# Reshaping a nanobody against a beta-galactosidase domain

The starting design is a 125-residue nanobody that sits against strands and a neighbouring loop of the C-terminal domain of Dorea beta-galactosidase.

Target: MVSPQHGHFYAYERTLGNEKLVVACNFTNKEVPCELFEENKGEELITNYKNHVGGILQPYETRVILYK

Starting nanobody: QVQLQESGGGLVQPGGSLRLSCAASGLTDSIGTYGWFRQAPGKEREFVAMIITGGTITDYADSVKGRFTISRDNGKNTVYLQMDSLKPEDTAVYYCAASDRILFRRPKESSFSSWGQGTQVTVSS

Computed backbone of the complex, before any changes:
Amino acid sequence: MVSPQHGHFYAYERTLGNEKLVVACNFTNKEVPCELFEENKGEELITNYKNHVGGILQPYETRVILYK
Amino acid sequence: QVQLQESGGGLVQPGGSLRLSCAASGLTDSIGTYGWFRQAPGKEREFVAMIITGGTITDYADSVKGRFTISRDNGKNTVYLQMDSLKPEDTAVYYCAASDRILFRRPKESSFSSWGQGTQVTVSS
């Protein structure tokens, strides 16, 4: 059961062959330190921020990156 | 300001099972990743397993894949390590660890700022 008791994040990865999809969403109004992404690599498929800050997820930031 | 307390260690025969627990207290809302590490006599502490606190990402050391399962109880700030098919080489002190960061794979112990006191697991006939 998923309960919105506090601010949360969600992260997911899936590997299919040589490709890897990494998804992360920050559901809070705070920065969340995050090492899930290799910066300047992969193809960003979905993002809601124009500029990223390495090593964090900004408030409500969503990133979906495909690594080949 | 996160405190971690391990429990569930003990003596078990080869092929047996144990379930370790790690209870977290304090400022637990800031935890992004829990980990289990272990240290055998005469060896450096090594990574065993990790789980992020949101979503589905886990990782395991190669030596335990398929035998150990990390999980957590979302409502109780408790992390578990289910250890099946135990071998003598699994004998070690097992430590729970926490980081405020969302970590990805094979994280180094330096990425974790909070540590439990350890619980002994002994696998012997």
């Amino acid at each position: 059961m998923v309960s919105p008791q506090h601010g949360h994040f969600y992260a997911y990865e899936r590997t299919l062959g040589n490709e890897k999809l990494v998804v992360a969403c920050n559901f809070t109004n705070k920065e969340v330190p995050c090492e899930l992404f290799e910066e300047n690599k992969g193809e960003e498929l979905i993002t809601n921020y124009k500029n990223h800050v390495g090593g964090i997820l900004q408030p409500y930031e969503t990133r979906v990156i495909l690594y080949k | 300001q996160v405190q971690l307390q391990e429990s569930g260690g003990g003596l078990v025969q080869p092929g047996g099972s144990l379930r370790l627990s790690c209870a977290a207290s304090g400022l637990t809302d800031s935890i992004g990743t829990y980990g289990w590490f272990r240290q055998a006599p005469g060896k450096e502490r090594e990574f065993v397993a990790m789980i992020i606190t949101g979503g589905t990402i886990t990782d395991y050391a190669d030596s335990v894949k398929g035998r150990f399962t990390i999980s957590r109880d979302n409502g109780k700030n408790t992390v578990y390590l289910q250890m099946d098919s135990l071998k003598p080489e699994d004998t070690a002190v097992y430590y729970c660890a926490a980081s405020d960061r969302i970590l990805f794979r094979r994280p180094k112990e330096s990425s974790f700022s909070s540590w439990g006191q350890g619980t002994q697991v002994t696998v012997s006939s």

The binder's CDR2 loop hydrogen-bonds to the backbone of target Ala11, with Ile52 and Ile57 packed alongside. CDR3 follows the target loop from Val32 to Leu36. Numbering is sequential along each chain, rather than by an antibody scheme.

Every structure and effect here comes from computational prediction, not measurement. Each variant is compared with the parent sequence, the best design so far.

## p.Gly54Arg

Problem: What does p.Gly54Arg do in CDR2?

Solution: The variant is expected to be a weaker binder. Gly54 forms a backbone hydrogen bond with target Ala11, whereas the arginine version cannot be placed reliably. Such a close approach may leave little room for a side chain.

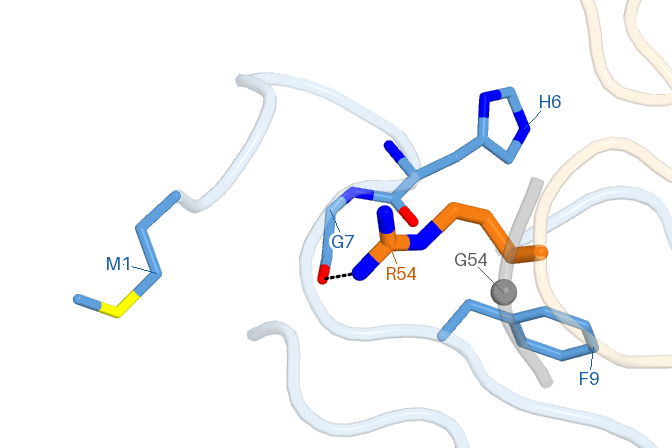
p.Gly54Arg near target His6, Gly7 and Phe9, with the old residue gray, the new one orange and target residues blue. Here and below, any dashes link polar atoms that lie close in one sampled model; a bond that most other predictions lack is treated as absent in the text.

## p.Ile57Phe

Problem: How does an aromatic ring in CDR2, p.Ile57Phe, fare?

Solution: A weaker binder is expected. Ile57 rests against target Ala11, Tyr12 and Leu36, and with phenylalanine the docking becomes uncertain. Both are hydrophobic, so shape probably matters.

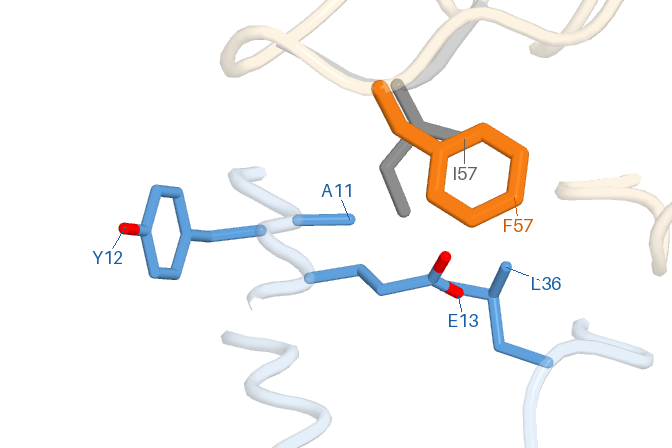
p.Ile57Phe beside target Ala11, Tyr12, Glu13 and Leu36.

## p.Arg101Lys

Problem: Does p.Arg101Lys, exchanging positive residues in CDR3, matter?

Solution: Predicted binding is about the same, so arginine stays. Lysine preserves the packing against target Pro33 and adds a salt bridge to Glu35, without evident benefit.

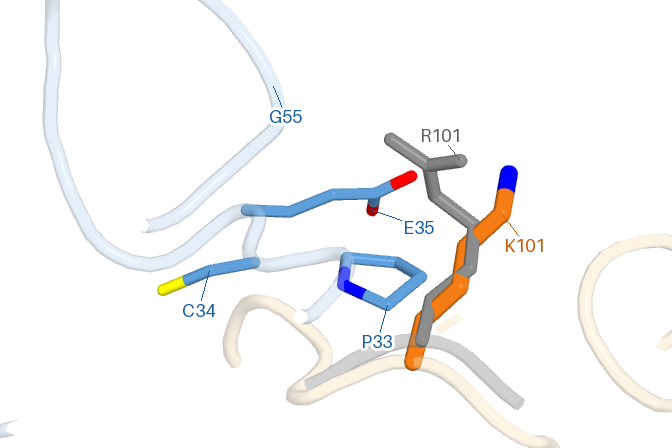
p.Arg101Lys with target Pro33, Cys34 and Glu35.

## p.Gly55Ala and p.Asp100Leu

Problem: What happens when p.Gly55Ala in CDR2 accompanies p.Asp100Leu in CDR3?

Solution: Together they are expected to make a weaker binder. In the parent sequence, Gly55 grazes target Tyr10 and Ala11, and Asp100 grazes target Pro33. The variant has no dependable placement, and neither change can be singled out.

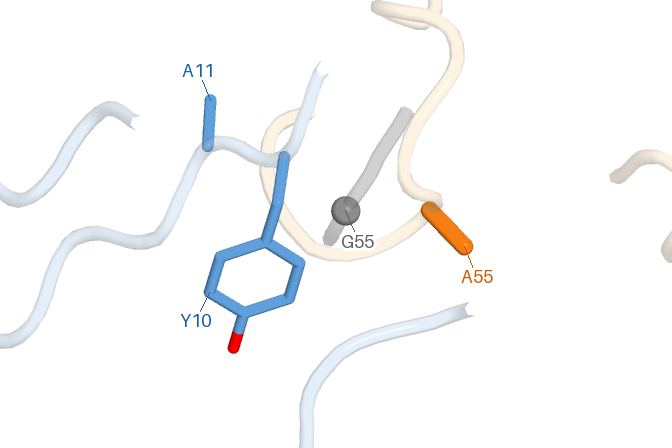
p.Gly55Ala beside target Tyr10 and Ala11.

## p.Asp29Glu and p.Thr56Trp

Problem: What follows from p.Asp29Glu in CDR1 plus p.Thr56Trp in CDR2?

Solution: This variant is expected to bind more weakly, and its position is unresolved. Asp29 has no consistent partner beforehand, while Thr56 bonds to target Ala11, backbone to backbone. Tryptophan might crowd that strand, though the changes are not separated.

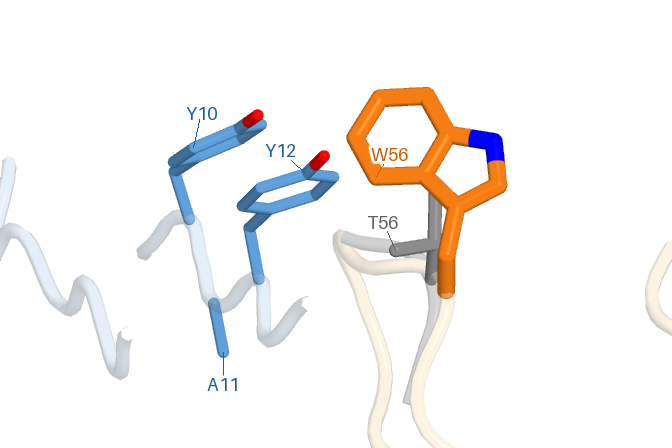
p.Thr56Trp with target Tyr10, Ala11 and Tyr12.

## p.Ser30Arg

Problem: How does CDR1 respond to p.Ser30Arg?

Solution: The result is expected to be a stronger binder and becomes the parent sequence. Ser30 makes no lasting contact, but arginine brushes target His8, Thr28 and Lys30. Its reach may extend the interface, although such light contacts are only a partial explanation.

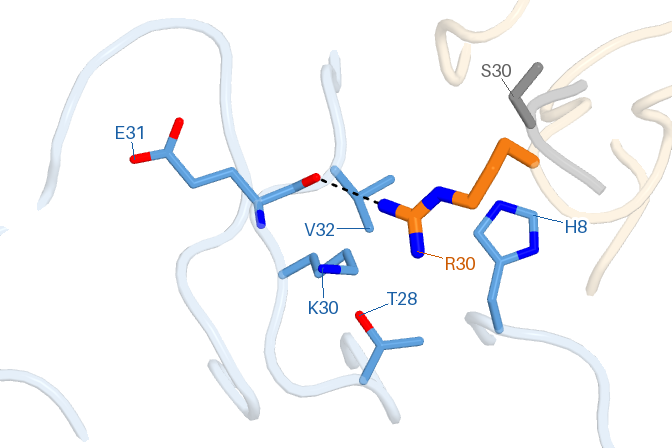
p.Ser30Arg near target His8, Thr28, Lys30 and Glu31.

## p.Asp29Ser and p.Arg30Ser

Problem: What if p.Asp29Ser and p.Arg30Ser put adjacent serines in CDR1?

Solution: Expect a weaker binder. Asp29's hydrogen bond to target His8, present in the new parent sequence, fades to a light touch, and position 30 disengages. Elsewhere, Ile52 trades target Ala11 for Leu36, and Phe104 leaves target Glu13 and Leu36. Undoing Arg30 could account for the decline, so Asp29's share is unclear.

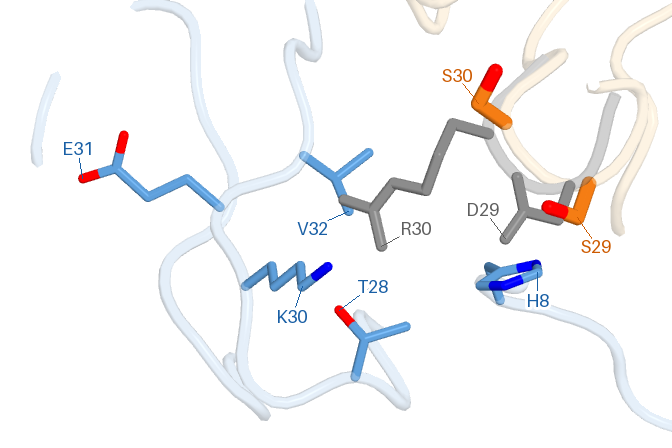
p.Asp29Ser and p.Arg30Ser near target His8, Thr28 and Lys30.

## p.Gly32Asp and p.Ile102Ala

Problem: How do p.Gly32Asp in CDR1 and p.Ile102Ala in CDR3 combine?

Solution: Weaker binding is predicted, with no trustworthy arrangement. Gly32 only skims target His8 and Phe9. Ile102 nestles among target Phe9, Val32, Cys34 and Leu36 while its backbone bonds to Pro33 and Glu35. Alanine may underfill that hydrophobic patch, or aspartate may bring unwelcome charge beside it.

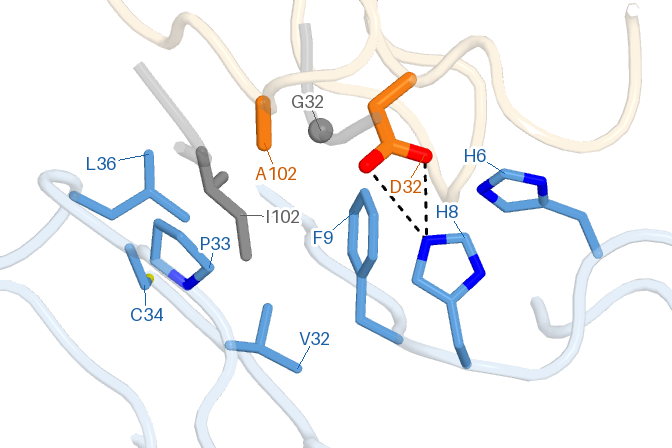
p.Gly32Asp and p.Ile102Ala with target His8, Phe9, Val32, Cys34 and Leu36.

## p.Thr56Pro

Problem: What does p.Thr56Pro, which constrains the CDR2 backbone, do?

Solution: It is expected to give a weaker binder. Proline, which lacks an amide hydrogen, loses the backbone bond to target Ala11 and leans on Tyr12 instead. In CDR3, Phe104 leaves target Glu13 and replaces Leu103 against target Glu35.

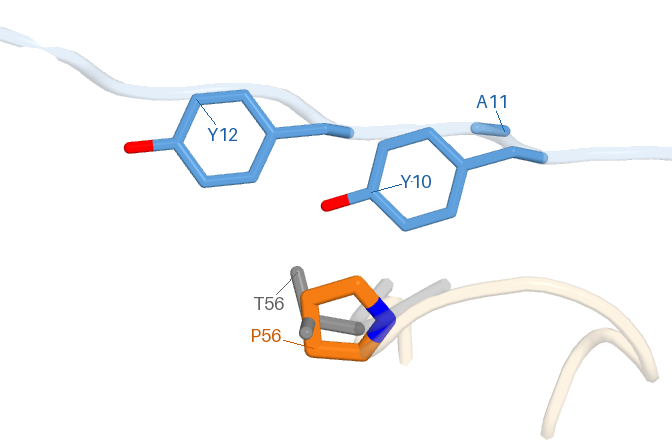
p.Thr56Pro beside target Tyr10, Ala11 and Tyr12.

## p.Asp100Ala

Problem: Does removing a CDR3 charge through p.Asp100Ala make a difference?

Solution: The variant is expected to bind about as well, and is not kept. Either residue only grazes target Pro33. Packing lapses between Ile52 and target Ala11, Leu103 and target Glu35, and Phe104 and target Glu13, at no apparent net cost.

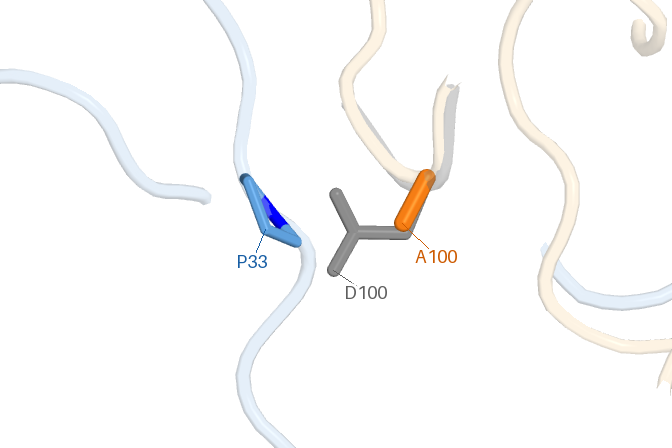
p.Asp100Ala near target Pro33.

## p.Ile57Ala

Problem: What comes of shortening a CDR2 side chain with p.Ile57Ala?

Solution: A far weaker binder is expected, and no reliable complex emerges. A methyl group probably cannot span target Ala11, Tyr12 and Leu36 as isoleucine does. Taken with the phenylalanine result, this suggests a site selective for size and shape.

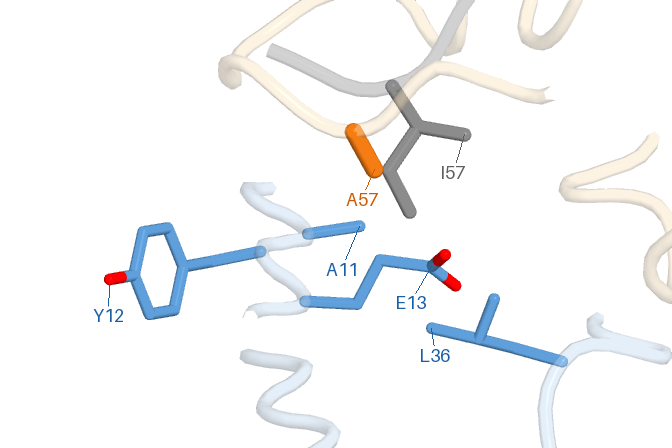
p.Ile57Ala with target Ala11, Tyr12, Glu13 and Leu36.

## p.Asp100Leu and p.Ile102Phe

Problem: How does CDR3 take p.Asp100Leu together with p.Ile102Phe?

Solution: Predicted binding is much weaker, and the docking is uncertain. Asp100 lies at the fringe by target Pro33, whereas Ile102 fills the patch around target Phe9 and Cys34. A rigid ring may fit poorly there, but this pair cannot establish that.

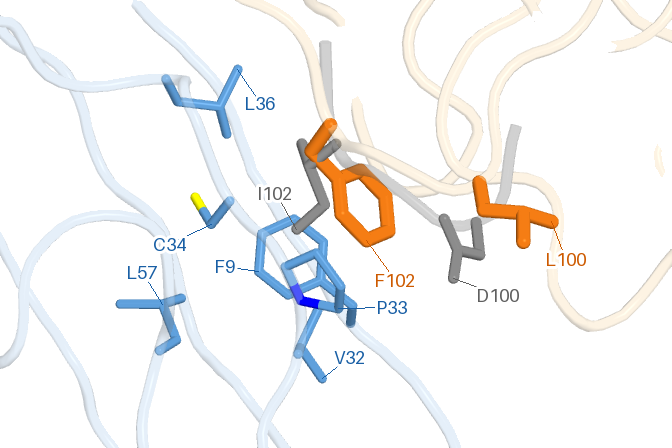
p.Asp100Leu and p.Ile102Phe with target Phe9, Val32, Pro33, Cys34 and Leu36.

## p.Thr56Pro and p.Phe104Asn

Problem: What results from p.Thr56Pro in CDR2 alongside p.Phe104Asn in CDR3?

Solution: This combination is expected to be a stronger binder, and both changes join the parent sequence. Pro56 exchanges the backbone bond to target Ala11 for packing against Tyr10 and Tyr12. Position 104 gives up packing against target Glu13 and Leu36 and hydrogen-bonds to the backbone of Glu35. Ile52 loses touch with target Ala11.

Because proline alone is unfavorable on the same parent sequence, Asn104 makes the difference here, perhaps by securing the target loop with its amide. Its effect without proline is untested.

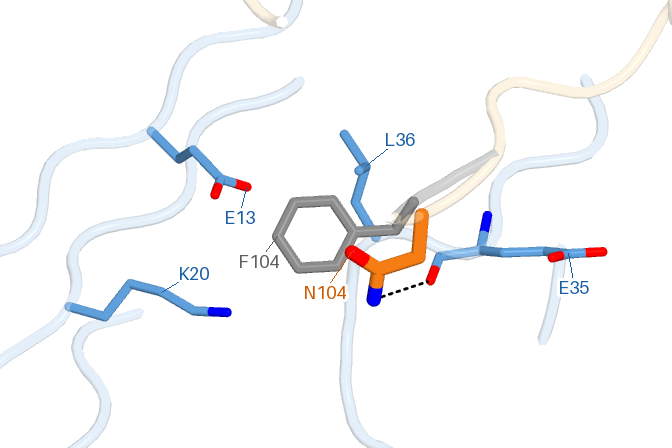
p.Phe104Asn among target Glu13, Lys20, Glu35 and Leu36.

## p.Ile52Lys and p.Gly54Asn

Problem: What do p.Ile52Lys and p.Gly54Asn, both polar replacements, do in CDR2?

Solution: They are expected to yield a far weaker binder, whose placement is unclear. Ile52 has been lying against target Phe9 and Leu36, with Gly54 bonded to target Ala11. Buried charge, crowding of the strand, or both could be responsible.

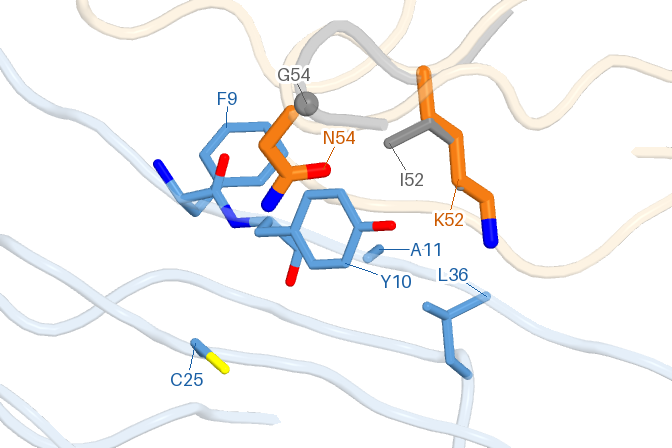
p.Ile52Lys and p.Gly54Asn overlaid on the earlier design's pose, near target Phe9, Ala11 and Leu36.

## p.Arg101Asp

Problem: What is the effect of reversing a CDR3 charge with p.Arg101Asp?

Solution: Binding is predicted to be much weaker. In the current parent sequence, Arg101 rests on target Pro33 and forms a salt bridge with Glu35. The aspartate variant finds no convincing fit. Repulsion from that glutamate is plausible, and agrees with positive lysine being tolerated.

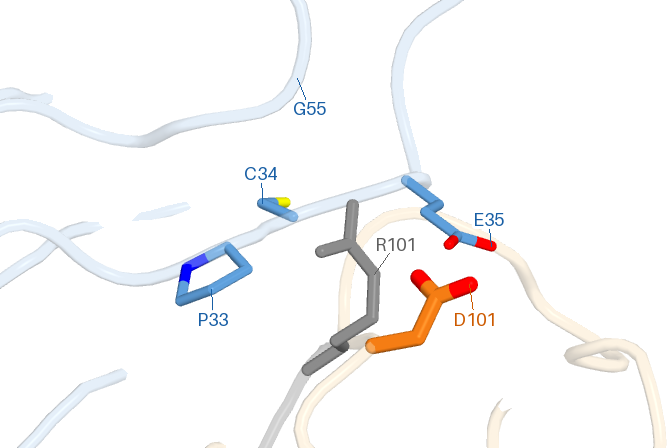
p.Arg101Asp overlaid on the earlier design's pose, beside target Pro33, Cys34 and Glu35.

## p.Gly55Arg

Problem: How does p.Gly55Arg play out in CDR2?

Solution: The expectation is a far weaker binder, with no settled orientation. Gly55's faint contacts with target Tyr10 and Ala11 do not explain so large an effect. The loop may need glycine's small size or backbone freedom.

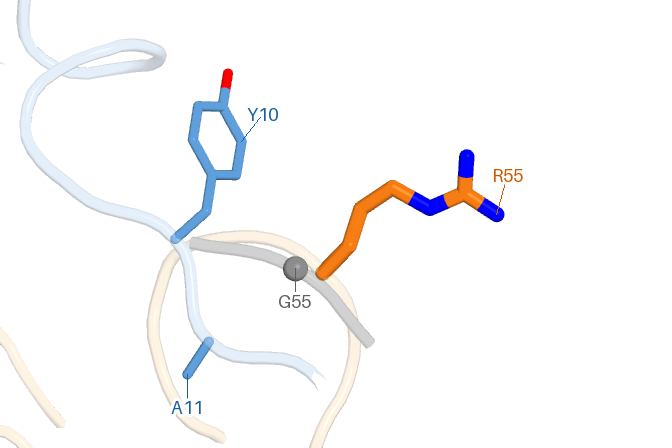
p.Gly55Arg near target Tyr10 and Ala11.

## p.Gly32Ile

Problem: What does added hydrophobic bulk in CDR1, p.Gly32Ile, do?

Solution: A comparable binder is expected, so glycine remains. Isoleucine turns a glancing contact with target Phe9 into packing, and Asn104 settles against target Glu35. Extra contact does not necessarily strengthen predicted binding.

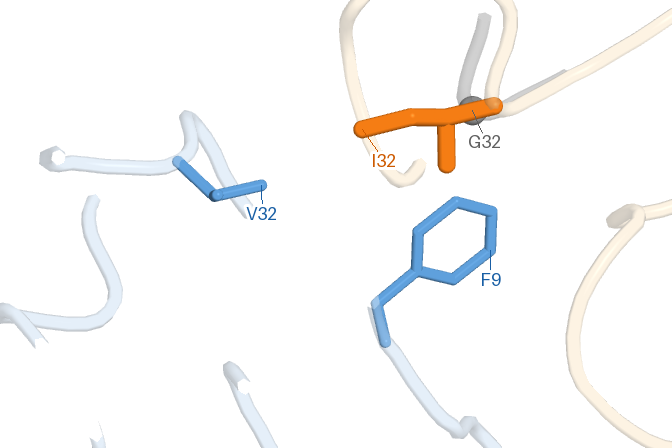
p.Gly32Ile beside target Phe9 and Val32.

## p.Asp100Leu

Problem: How does p.Asp100Leu fare by itself in CDR3?

Solution: It is expected to make a far stronger binder and is carried forward. Leucine, like aspartate, merely skims target Pro33, while Ile52 regains target Ala11. These contacts hardly explain the size of the gain.

Since alanine is neutral on an earlier parent sequence, leucine's bulk may help organize CDR3 in a way that charge removal does not. The earlier pairs containing Leu100 may have suffered from their other change, although their backgrounds differ too.

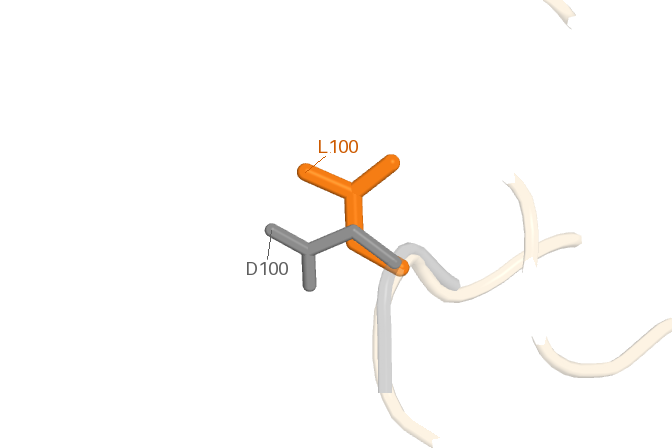
p.Asp100Leu, with no target residue close enough to draw.

## p.Gly55Arg and p.Ile57Leu

Problem: What happens with both p.Gly55Arg and p.Ile57Leu in CDR2?

Solution: This variant is expected to be a much weaker binder and cannot be positioned with confidence. Beforehand, Gly55 brushes target Tyr10 and Ala11, and Ile57 covers target Ala11, Tyr12, Glu13 and Leu36. Arg55 is already very unfavorable alone, so leucine's effect remains unknown.

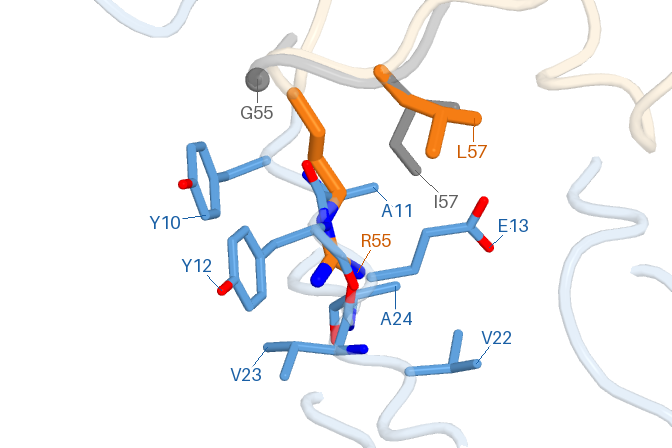
p.Gly55Arg and p.Ile57Leu overlaid on the earlier design's pose, near target Tyr10, Ala11, Tyr12 and Glu13.

## The resulting design

The best design carries p.Ser30Arg, p.Thr56Pro, p.Asp100Leu and p.Phe104Asn. It is expected to be a far stronger binder than the start, and its interface is confidently predicted.

Final nanobody: QVQLQESGGGLVQPGGSLRLSCAASGLTDRIGTYGWFRQAPGKEREFVAMIITGGPITDYADSVKGRFTISRDNGKNTVYLQMDSLKPEDTAVYYCAASLRILNRRPKESSFSSWGQGTQVTVSS

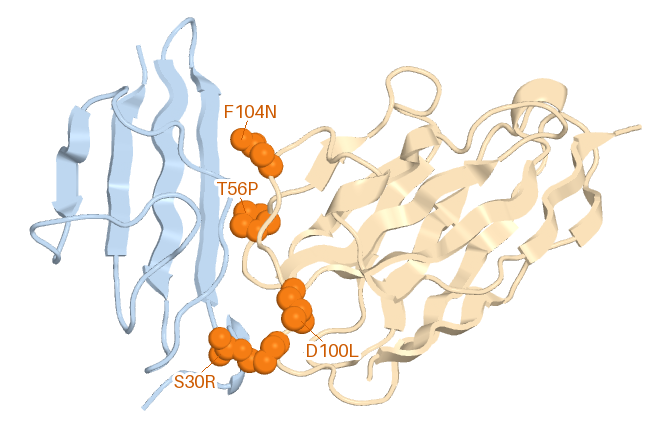
The final complex, with the target pale blue, the binder pale orange and side chains that differ from the start as orange spheres.

## What this target wants from a binder

The predictions favor a closely fitted hydrophobic core: binder Ile52, Ile57 and Ile102 over the surface around target Phe9, Ala11 and Leu36. Backbone hydrogen bonds accompany it, from Gly54 to target Ala11 and from Ile102 to target Pro33 and Glu35.

Around that core, they favor polar partners. In the final model, Asp29 hydrogen-bonds to target His8, and Arg30 to target Thr28 and the Glu31 backbone. Arg101 and Arg105 form salt bridges with target Glu35 and Glu13, respectively. Asn104 bonds to the target's Glu35 backbone, and in its company Pro56 suits the target's tyrosines. Leucine is preferred at binder position 100 despite scant direct contact.

On the binder, the predictions argue against bulky replacements for Gly54 or Gly55, alanine or phenylalanine at 57, and negative charge at 101. Replacing Ile52 or Ile102 also looks risky, though that evidence comes only from paired changes.